Mutational variants of a nanobody against a Streptomyces LuxR family regulator

The target was a putative LuxR family two-component response regulator from Streptomyces.

Target sequence: MGRGSAVRARALGGLLRTRRARPRRGALPGSRAVIGELVWDARREVLAIVTGRLGRYWWLRPLGGGREWNAGPDEVRSLPDPGTYAKEPATAPALPVAEDALACRLGTTTREDIAHYTRLLREQAEALLGAGVPEETADMARALLDSPPSREEPAFAAYAHMQDLARLLRHHLRREGEASTARCEAARSEVARCEAAS

Starting nanobody (VHH), numbered sequentially rather than by an antibody scheme: QVQLQESGGGLVQPGGSLRLSCAASGFPISYYTMYWVRQAPEKGLEWVSVISYFEGYPYYADSVKGRFTVSRDNAKNTLYLQMNSLKPEDAAQYYCAKRGYYDSGDPRGVRGQGTQVTVSS

Predicted complex (target, then binder):
């Protein structure tokens, strides 16, 4: 239930993602998942940890708390090694990951789960800077990236950092989506005017 | 240069209230996660509250949740901690801190001199 944003994010993510940006083909899909491994559940658009195997299905737990579920091999993707994000598109799209993180609750999200989100979100914020964004957004991203998590911070402080990264990404990506939607609506209005005149 | 100045501490009775202020100079507080931390005599540093820079969401340690409220006024470049229902265990030196480039948990990093809160006990 804390994952309600994931459903809306998938709909918005479809508008904001190209199908050509899907993860690399021939990679090790969920059929090779190792227990304890962080994976992307592409059907549900959430991060998960592999907790077991049942036949050809994997058991997954959410990072932010909640019930486990099973997933077939076509629904699950291994995430690339941390050092490869700069060379390849992330296998987990940024807006759905940010919305998944924002659906978490402090009391049910472990430090390990916070660290998983934070690593991915920091890498995506770095990619945002590389892609060229408005100065205000770039300033915010640099400020967050310049203050890495400390092992001495309590969980609520680490959670706050994770949440700030997610909010920054969601804020920017939603504005991109709104701008794109406005252009699409303008184009549809022009087509409608042309059709009415004919 | 970055500077933080805490104020508003003092002596208060149990159940009383205080409002701490942290005036920041040399940087806009709206661009950083800001902290309140406290240290009682011969105790380690305790993280009290965080206010995130983006949209200003507050987070609290369990020991103060429901009693303390962190906020900021970006126009005055000032961070606040409203402390209600104060208890003897809240007595401490209170510091505000900026989440910074070298935040390794050192309370002397990017933080002010502190302000003392004493609860008569």
């Amino acid at each position: 239930m804390g994952r309600g944003s994931a459903v809306r994010a998938r709909a918005l993510g479809g508008l904001l993602r190209t199908r050509r940006a899907r993860p690399r083909r021939g990679a090790l899909p969920g059929s090779r998942a190792v227990i304890g491994e962080l994976v992307w559940d592409a059907r549900r658009e959430v991060l998960a940890i592999v907790t077991g195997r049942l036949g050809r299905y994997w058991w997954l737990r959410p990072l932010g708390g909640g019930r486990e579920w099973n997933a077939g091999p076509d629904e699950v993707r291994s995430l690339p090694d941390p050092g490869t994000y700069a060379k390849e598109p992330a296998t987990a799209p940024a807006l759905p990951v940010a919305e998944d993180a924002l659906a978490c609750r402090l009391g049910t999200t472990t430090r390990e789960d916070i660290a998983h989100y934070t690593r991915l979100l920091r890498e995506q914020a770095e990619a945002l800077l590389g892609a060229g964004v408005p100065e205000e957004t770039a300033d915010m991203a640099r400020a967050l990236l310049d203050s890495p998590p400390s092992r001495e911070e309590p969980a609520f402080a680490a959670y706050a950092h994770m949440q700030d990264l997610a909010r920054l990404l969601r804020h920017h990506l939603r504005r991109e989506g709104e701008a794109s939607t406005a252009r699409c609506e303008a184009a549809r209005s022009e087509v409608a005017r042309c059709e009415a005149a004919s | 240069q970055v500077q933080l100045q805490e104020s508003g501490g003092g002596l208060v009775q149990p159940g009383g209230s205080l409002r701490l202020s942290c005036a920041a100079s040399g940087f806009p507080i709206s661009y950083y996660t800001m902290y309140w931390v406290r240290q009682a005599p011969e105790k380690g540093l305790e993280w009290v509250s965080v206010i995130s820079y983006f949209e200003g969401y507050p987070y609290y340690a369990d020991s103060v949740k429901g009693r303390f409220t962190v906020s900021r006024d970006n126009a005055k470049n000032t961070l606040y901690l409203q402390m209600n229902s104060l208890k003897p265990e809240d007595a401490a030196q209170y510091y505000c801190a900026k989440r910074g480039y070298y935040d390794s948990g050192d309370p002397r990093g990017v933080r002010g001199q502190g302000t003392q809160v004493t609860v008569s006990s």

All structures and binding outcomes here were computed, not measured, with variants ranked by a model's interface score.

The first variant made two mutations, Y57D and D106R, in the starting nanobody. Y57 in CDR2 had rested against the target's R167, and D106 in CDR3 had grazed the target's E152. Predicted affinity decreased, so the starting design remained the template, the running best on which each variant was built. The model could not place this variant reliably, leaving no new contacts to interpret. Both mutations offered a charge opposite to that of a nearby target residue, but that was evidently not enough.

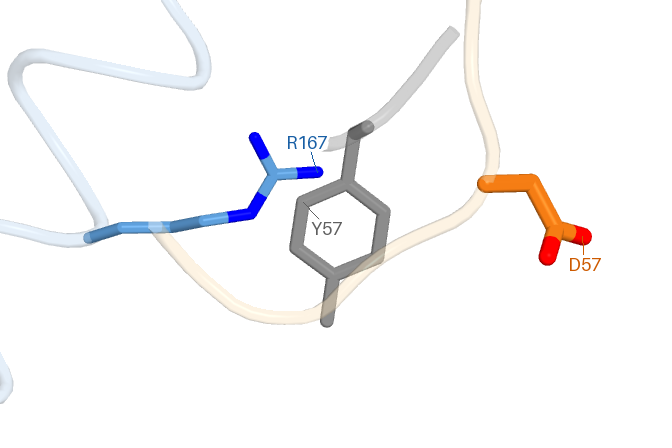
Y57D beside the target's R167, with the old side chain in gray, the new one in orange and the target in blue. The close-ups each come from a single predicted structure, whose polar contacts are dashed; the text counts only contacts that most of the models share.

R99Q and D106S were made together in CDR3. R99 had lain against the target's S147 and H161 and formed a salt bridge with its E153, while D106 had only its marginal contact with the target's E152. The variant scored below the template and was set aside. Its binding geometry was uncertain, and the cost could not be assigned to either mutation.

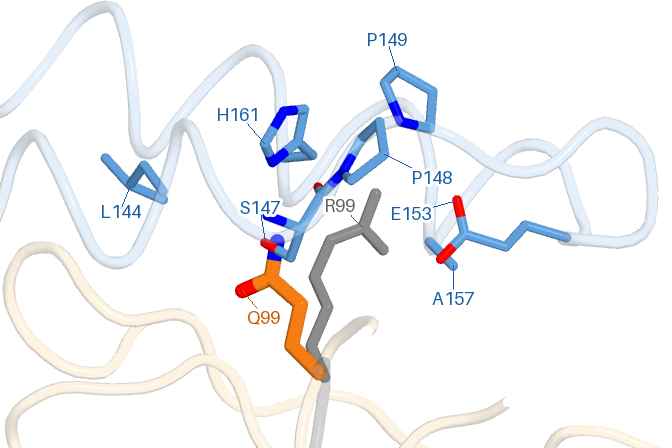
R99Q, with the variant laid onto the earlier design's pose, near the target's S147, E153 and H161.

Y101S and Y102R replaced adjacent CDR3 tyrosines, neither of which had touched the target consistently. Predicted affinity increased, and both mutations entered the template. S101 now lay against the target's D146, and R102 formed a salt bridge and a backbone-to-backbone hydrogen bond with the same aspartate. Elsewhere, the binder's Y53 stopped packing against the target's D164. A small residue followed by a cation probably suited this acidic spot better than two bulky rings, although the mutations were not tested separately here.

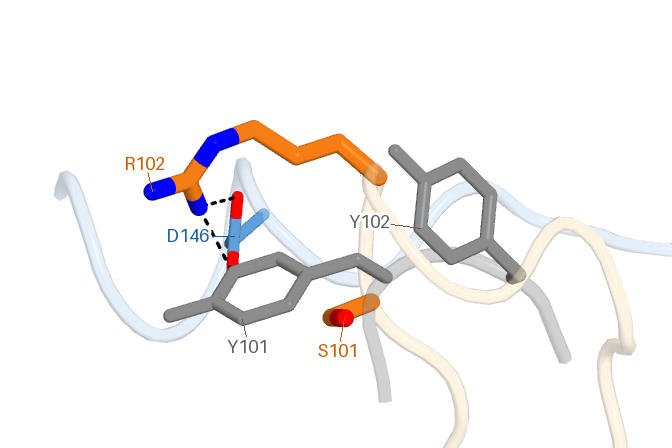
Y101S and Y102R at the target's D146, with the old binder laid onto the new pose.

Y53V shortened a CDR2 residue that had touched the target's M140, A143 and L144 and hydrogen-bonded to its D164 through the backbone. The variant was superior by the score and became the template. V53 kept the backbone bond and packed against L144 and D164. The binder's Y31 gained contact with the target's D139 and M140, and its R99 bonded to the backbone of the target's P148, while framework W47 lost the target's F156. The compact valine may have let the neighboring loops settle more favorably onto this helical surface.

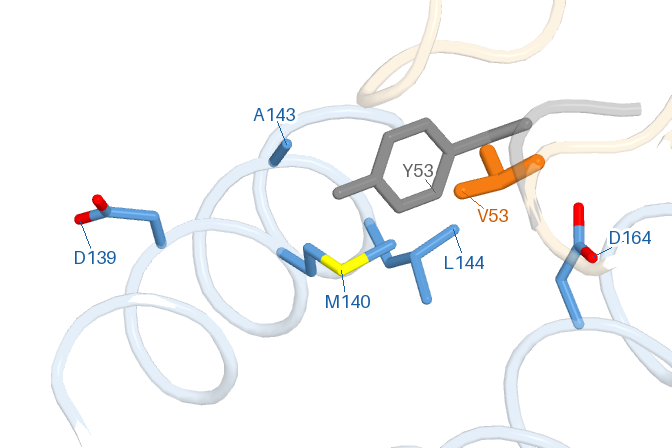
Y53V among the target's D139, M140, A143, L144 and D164.

R99Y exchanged the CDR3 arginine for an aromatic residue. On the target, R99 had hydrogen-bonded to the backbones of S147 and P148, packed against S147 and H161, and paired with the charge of E153. Predicted affinity decreased sharply, and the template was kept. Y99 still made hydrogen bonds to S147, P148 and E153, but the salt bridge was gone. The binder's G100 and R102 also lost their backbone bonds to the target's S147 and D146, respectively, suggesting that the rigid ring had displaced the adjoining stretch of CDR3.

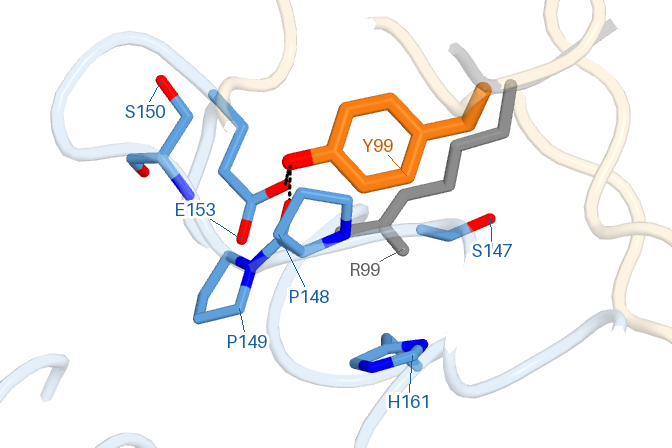
R99Y with the target's S147, P148, E153 and H161.

S52N in CDR2 was paired with R102Y in CDR3. S52 had only brushed the target's D164. R102 had shared a backbone bond with the target's D146 and touched its P148, while sitting near the like charge of its R122. This variant was inferior by the score and was dropped. N52 packed against D164 and hydrogen-bonded to it, whereas Y102 kept only the P148 contact. Packing around the target's P154, F156 and A157 also shifted. Losing the backbone bond to D146 may have outweighed the gains, but either mutation could have been responsible.

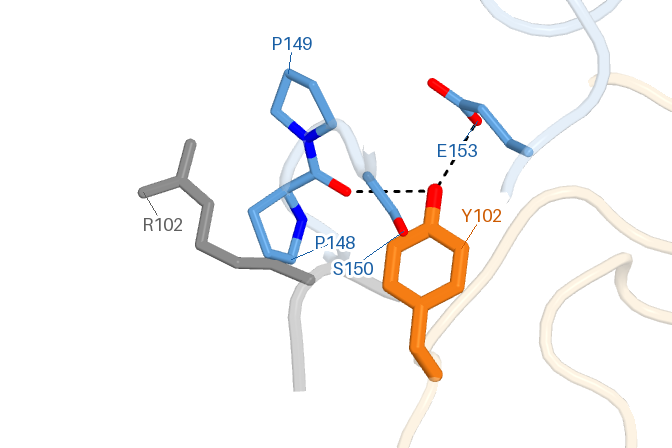
R102Y near the target's P148, P149, S150 and E153, with the old binder laid onto the new pose.

Next came T33A in CDR1 and Y57I in CDR2. T33 had been just within reach of the target's D164, and Y57 had leaned on the target's R167. The pair was expected to enhance affinity and was carried forward. A33 and I57 made only glancing contact with those same residues. The binder's R102 no longer sat near the target's R122, although V50 lost its contact with the target's A157 and G100 its bond to the target's S147. Relief of charge repulsion may have helped, but the contacts did not clearly explain the gain.

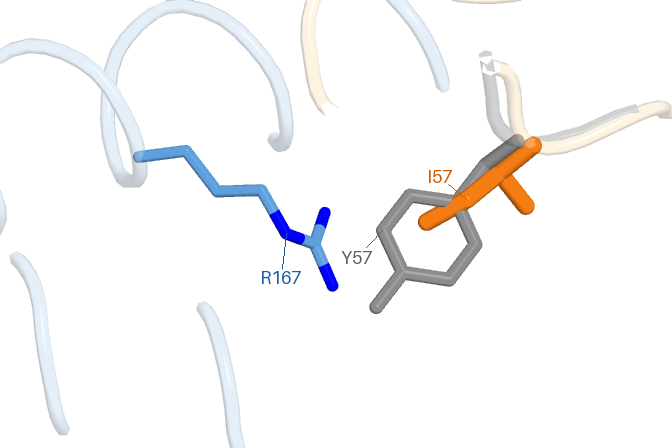
Y57I next to the target's R167.

S101Y put tyrosine back at a CDR3 position where serine had shared a backbone hydrogen bond with the target's D146. Predicted affinity was essentially unchanged, and the template kept serine. Y101 only skimmed D146, so that bond appeared dispensable. This hinted that Y102R had mattered more in the earlier double mutation, though the template had changed since then.

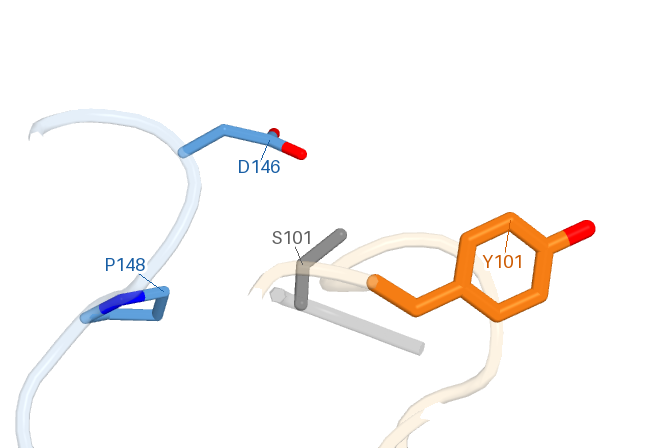
S101Y beside the target's D146 and P148.

R99Q was then made alone. In this template, R99 had packed against and hydrogen-bonded to the target's S147 and H161, bonded to its P148 backbone, and formed the salt bridge with its E153. The variant scored about level with the template and did not replace it. Q99 found other target partners, bonding to the backbone of A143 and lying against L144 as well as S147. The salt bridge therefore seemed replaceable when a flexible polar side chain could make alternative contacts, and the penalty for tyrosine was more likely a matter of shape than of charge alone.

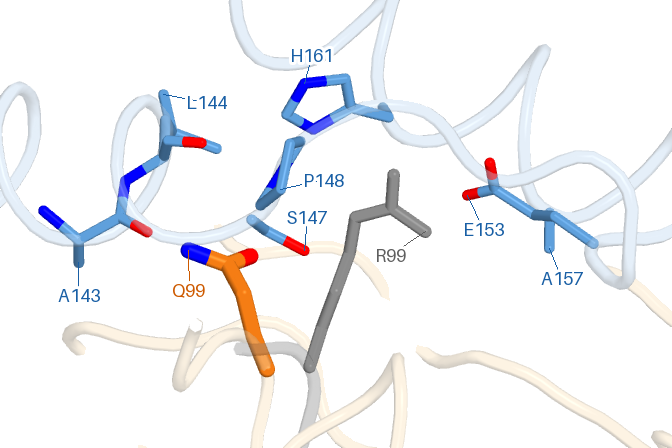
R99Q among the target's A143, L144, S147, E153 and H161.

Y32V and F54H altered aromatic residues in CDR1 and CDR2. Y32 had covered the target's A143. F54 had nestled among the target's M140, D164, R167 and L168, with a backbone bond to D164. The mutations were expected to reduce affinity and were not kept. V32 scarcely reached A143, and H54 retained only M140. The smaller, more polar histidine probably filled this partly hydrophobic site less well than phenylalanine, though the shorter side chain at position 32 may also have contributed.

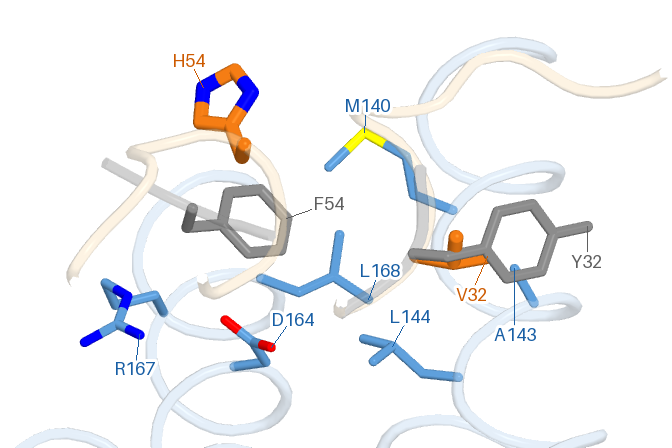
F54H and Y32V with the target's M140, A143, D164, R167 and L168.

Y32L and Y35F replaced two CDR1 tyrosines that had touched the target's A143 and A157, respectively. The score showed no appreciable change, and the template stood. L32 and F35 each preserved the old contact, while the binder's R99 rearranged some of its own. Both sites faced target alanines, so nonpolar packing without a hydroxyl group appeared sufficient.

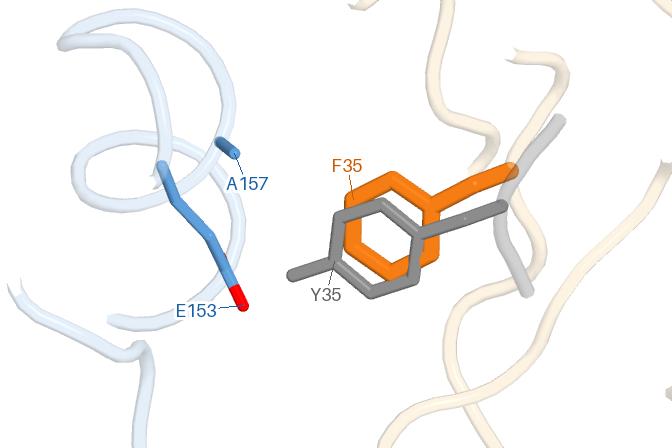
Y35F near the target's E153 and A157.

V50Q in CDR2 was combined with S101G in CDR3. V50 had sat against the target's F156, and S101 had held its backbone bond to the target's D146. The variant scored below the template, which was retained. Q50 still touched F156, but G101 hardly met D146, and the binder's Y35 and R99 lost some contacts. A new salt bridge from the binder's E55 to the target's R170 did not make up the difference. A polar amide against a hydrophobic ring and a loop loosened by glycine were both plausible causes.

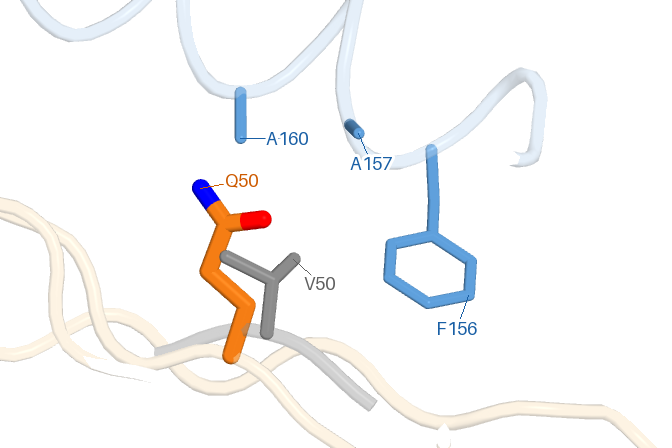
V50Q beside the target's F156, A157 and A160.

Y32F removed the hydroxyl from the CDR1 ring that lay on the target's A143, and S101K lengthened the CDR3 residue whose backbone bonded to the target's D146. Predicted affinity held roughly steady, and neither mutation was adopted. F32 maintained the A143 contact, again suggesting that the hydroxyl was unnecessary. K101 only grazed the target's D146 and S147 and formed no salt bridge, so its added charge apparently went unused.

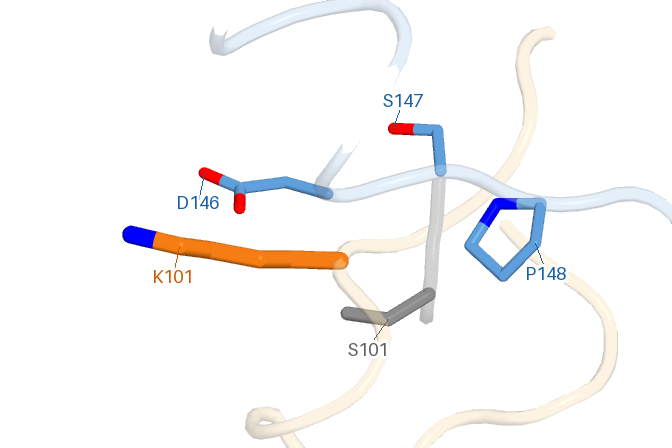
S101K with the target's D146, S147 and P148.

F54E and R99L changed CDR2 and CDR3 at once. F54 had contacted the target's M140, D164, R167 and L168, and R99 had made polar bonds to the target's S147, P148, E153 and H161. The variant was far inferior by the score and was discarded. No dependable model of the complex emerged. On chemical grounds, glutamate would have put a negative charge near D164 and hydrophobic side chains, and leucine could not have replaced the side-chain bonds of arginine. The share of each in the loss was unknown.

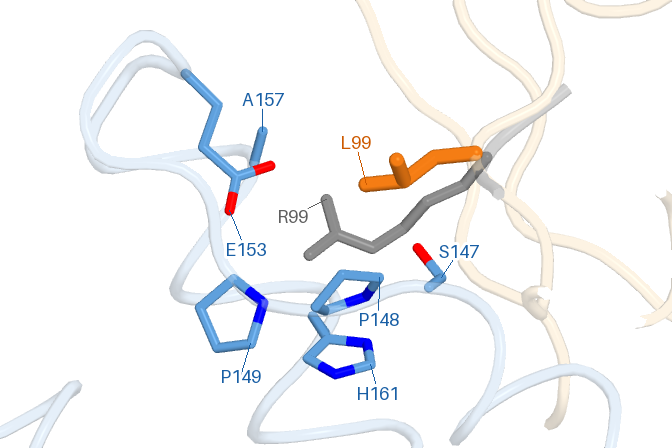
R99L, with the variant laid onto the earlier design's pose, near the target's S147, P148, E153 and H161.

E55Y and Y59R both fell in CDR2. E55 had formed a salt bridge with the target's R167, and Y59 had spread across the target's F156, Y159 and A160. Predicted affinity decreased greatly, leaving the template as it was. Y55 touched R167 without pairing with its charge. R59 kept F156 and Y159 but lost A160 and brought a positive charge close to R167. Together the mutations replaced attraction with repulsion at that arginine, which probably accounted for much of the drop.

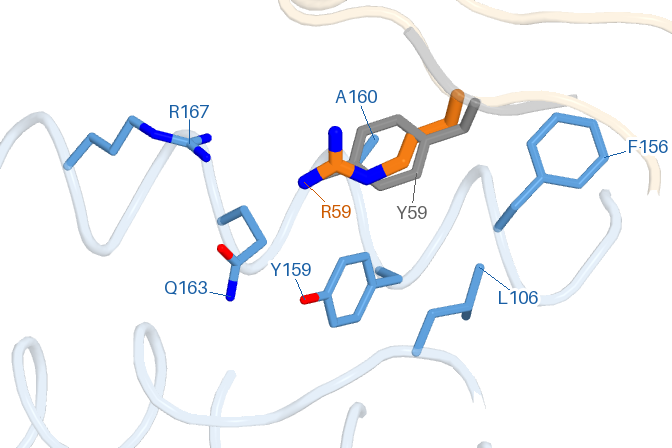
Y59R among the target's F156, Y159, A160 and R167.

S101N placed an amide side chain at the CDR3 position that shared a backbone bond with the target's D146. The variant was on a par with the template by the score, so serine stayed. N101 preserved the bond, and the binder's P107 picked up a contact with the target's S150. As with tyrosine and lysine, the identity of this side chain seemed to matter little.

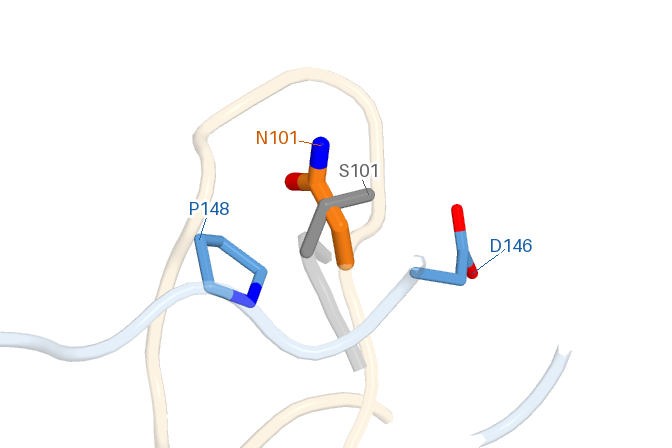
S101N beside the target's D146 and P148.

The best design overall carried T33A, Y53V, Y57I, Y101S and Y102R. It scored far above the starting nanobody, and its interface was predicted with moderate confidence.

Final sequence: QVQLQESGGGLVQPGGSLRLSCAASGFPISYYAMYWVRQAPEKGLEWVSVISVFEGIPYYADSVKGRFTVSRDNAKNTLYLQMNSLKPEDAAQYYCAKRGSRDSGDPRGVRGQGTQVTVSS

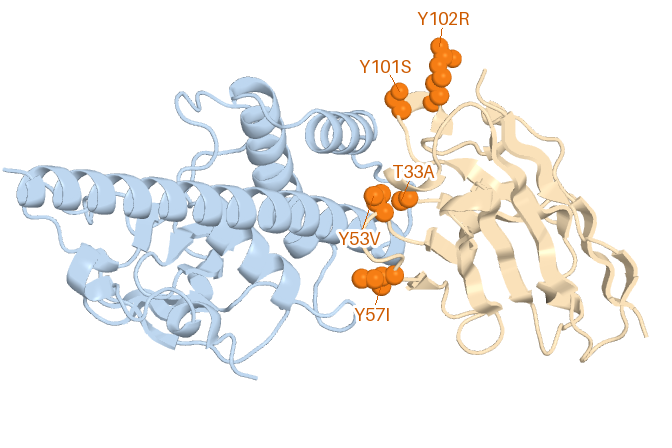
The whole final complex, with the target in pale blue, the binder in pale orange and the side chains that differ from the start as orange spheres.

Against this target, the predictions favored a binder that covered the nonpolar patches on the helices and complemented the charges beside them. CDR2 carried much of that interface. The preferred arrangement had a compact valine at 53 and a hydrophobic ring at 54, both bonding through the backbone to the target's D164, with the ring reaching its M140 and L168. An acid at 55 paired with the target's R167, while a nonpolar residue at 50 and an aromatic one at 59 met its F156. Framework W47 rested on the target's E153 and P154. In CDR1, Y31 covered the target's D139 and M140, and positions 32 and 35 accepted hydrophobic side chains large enough to reach its A143 and A157. Alanine at 33 and isoleucine at 57 were favored as a pair.

In CDR3, the predictions favored a flexible hydrogen-bonding side chain at 99, either arginine or glutamine, facing the target's S147. Arginine at 102 accompanied the best scores, while position 101 tolerated serine, asparagine, tyrosine or lysine. The clearest single change to avoid was tyrosine at 99. On the evidence of paired mutations, the predictions also disfavored polar or acidic replacements at 54, leucine at 99, glutamine at 50 together with glycine at 101, and trading negative charge for positive beside the target's R167.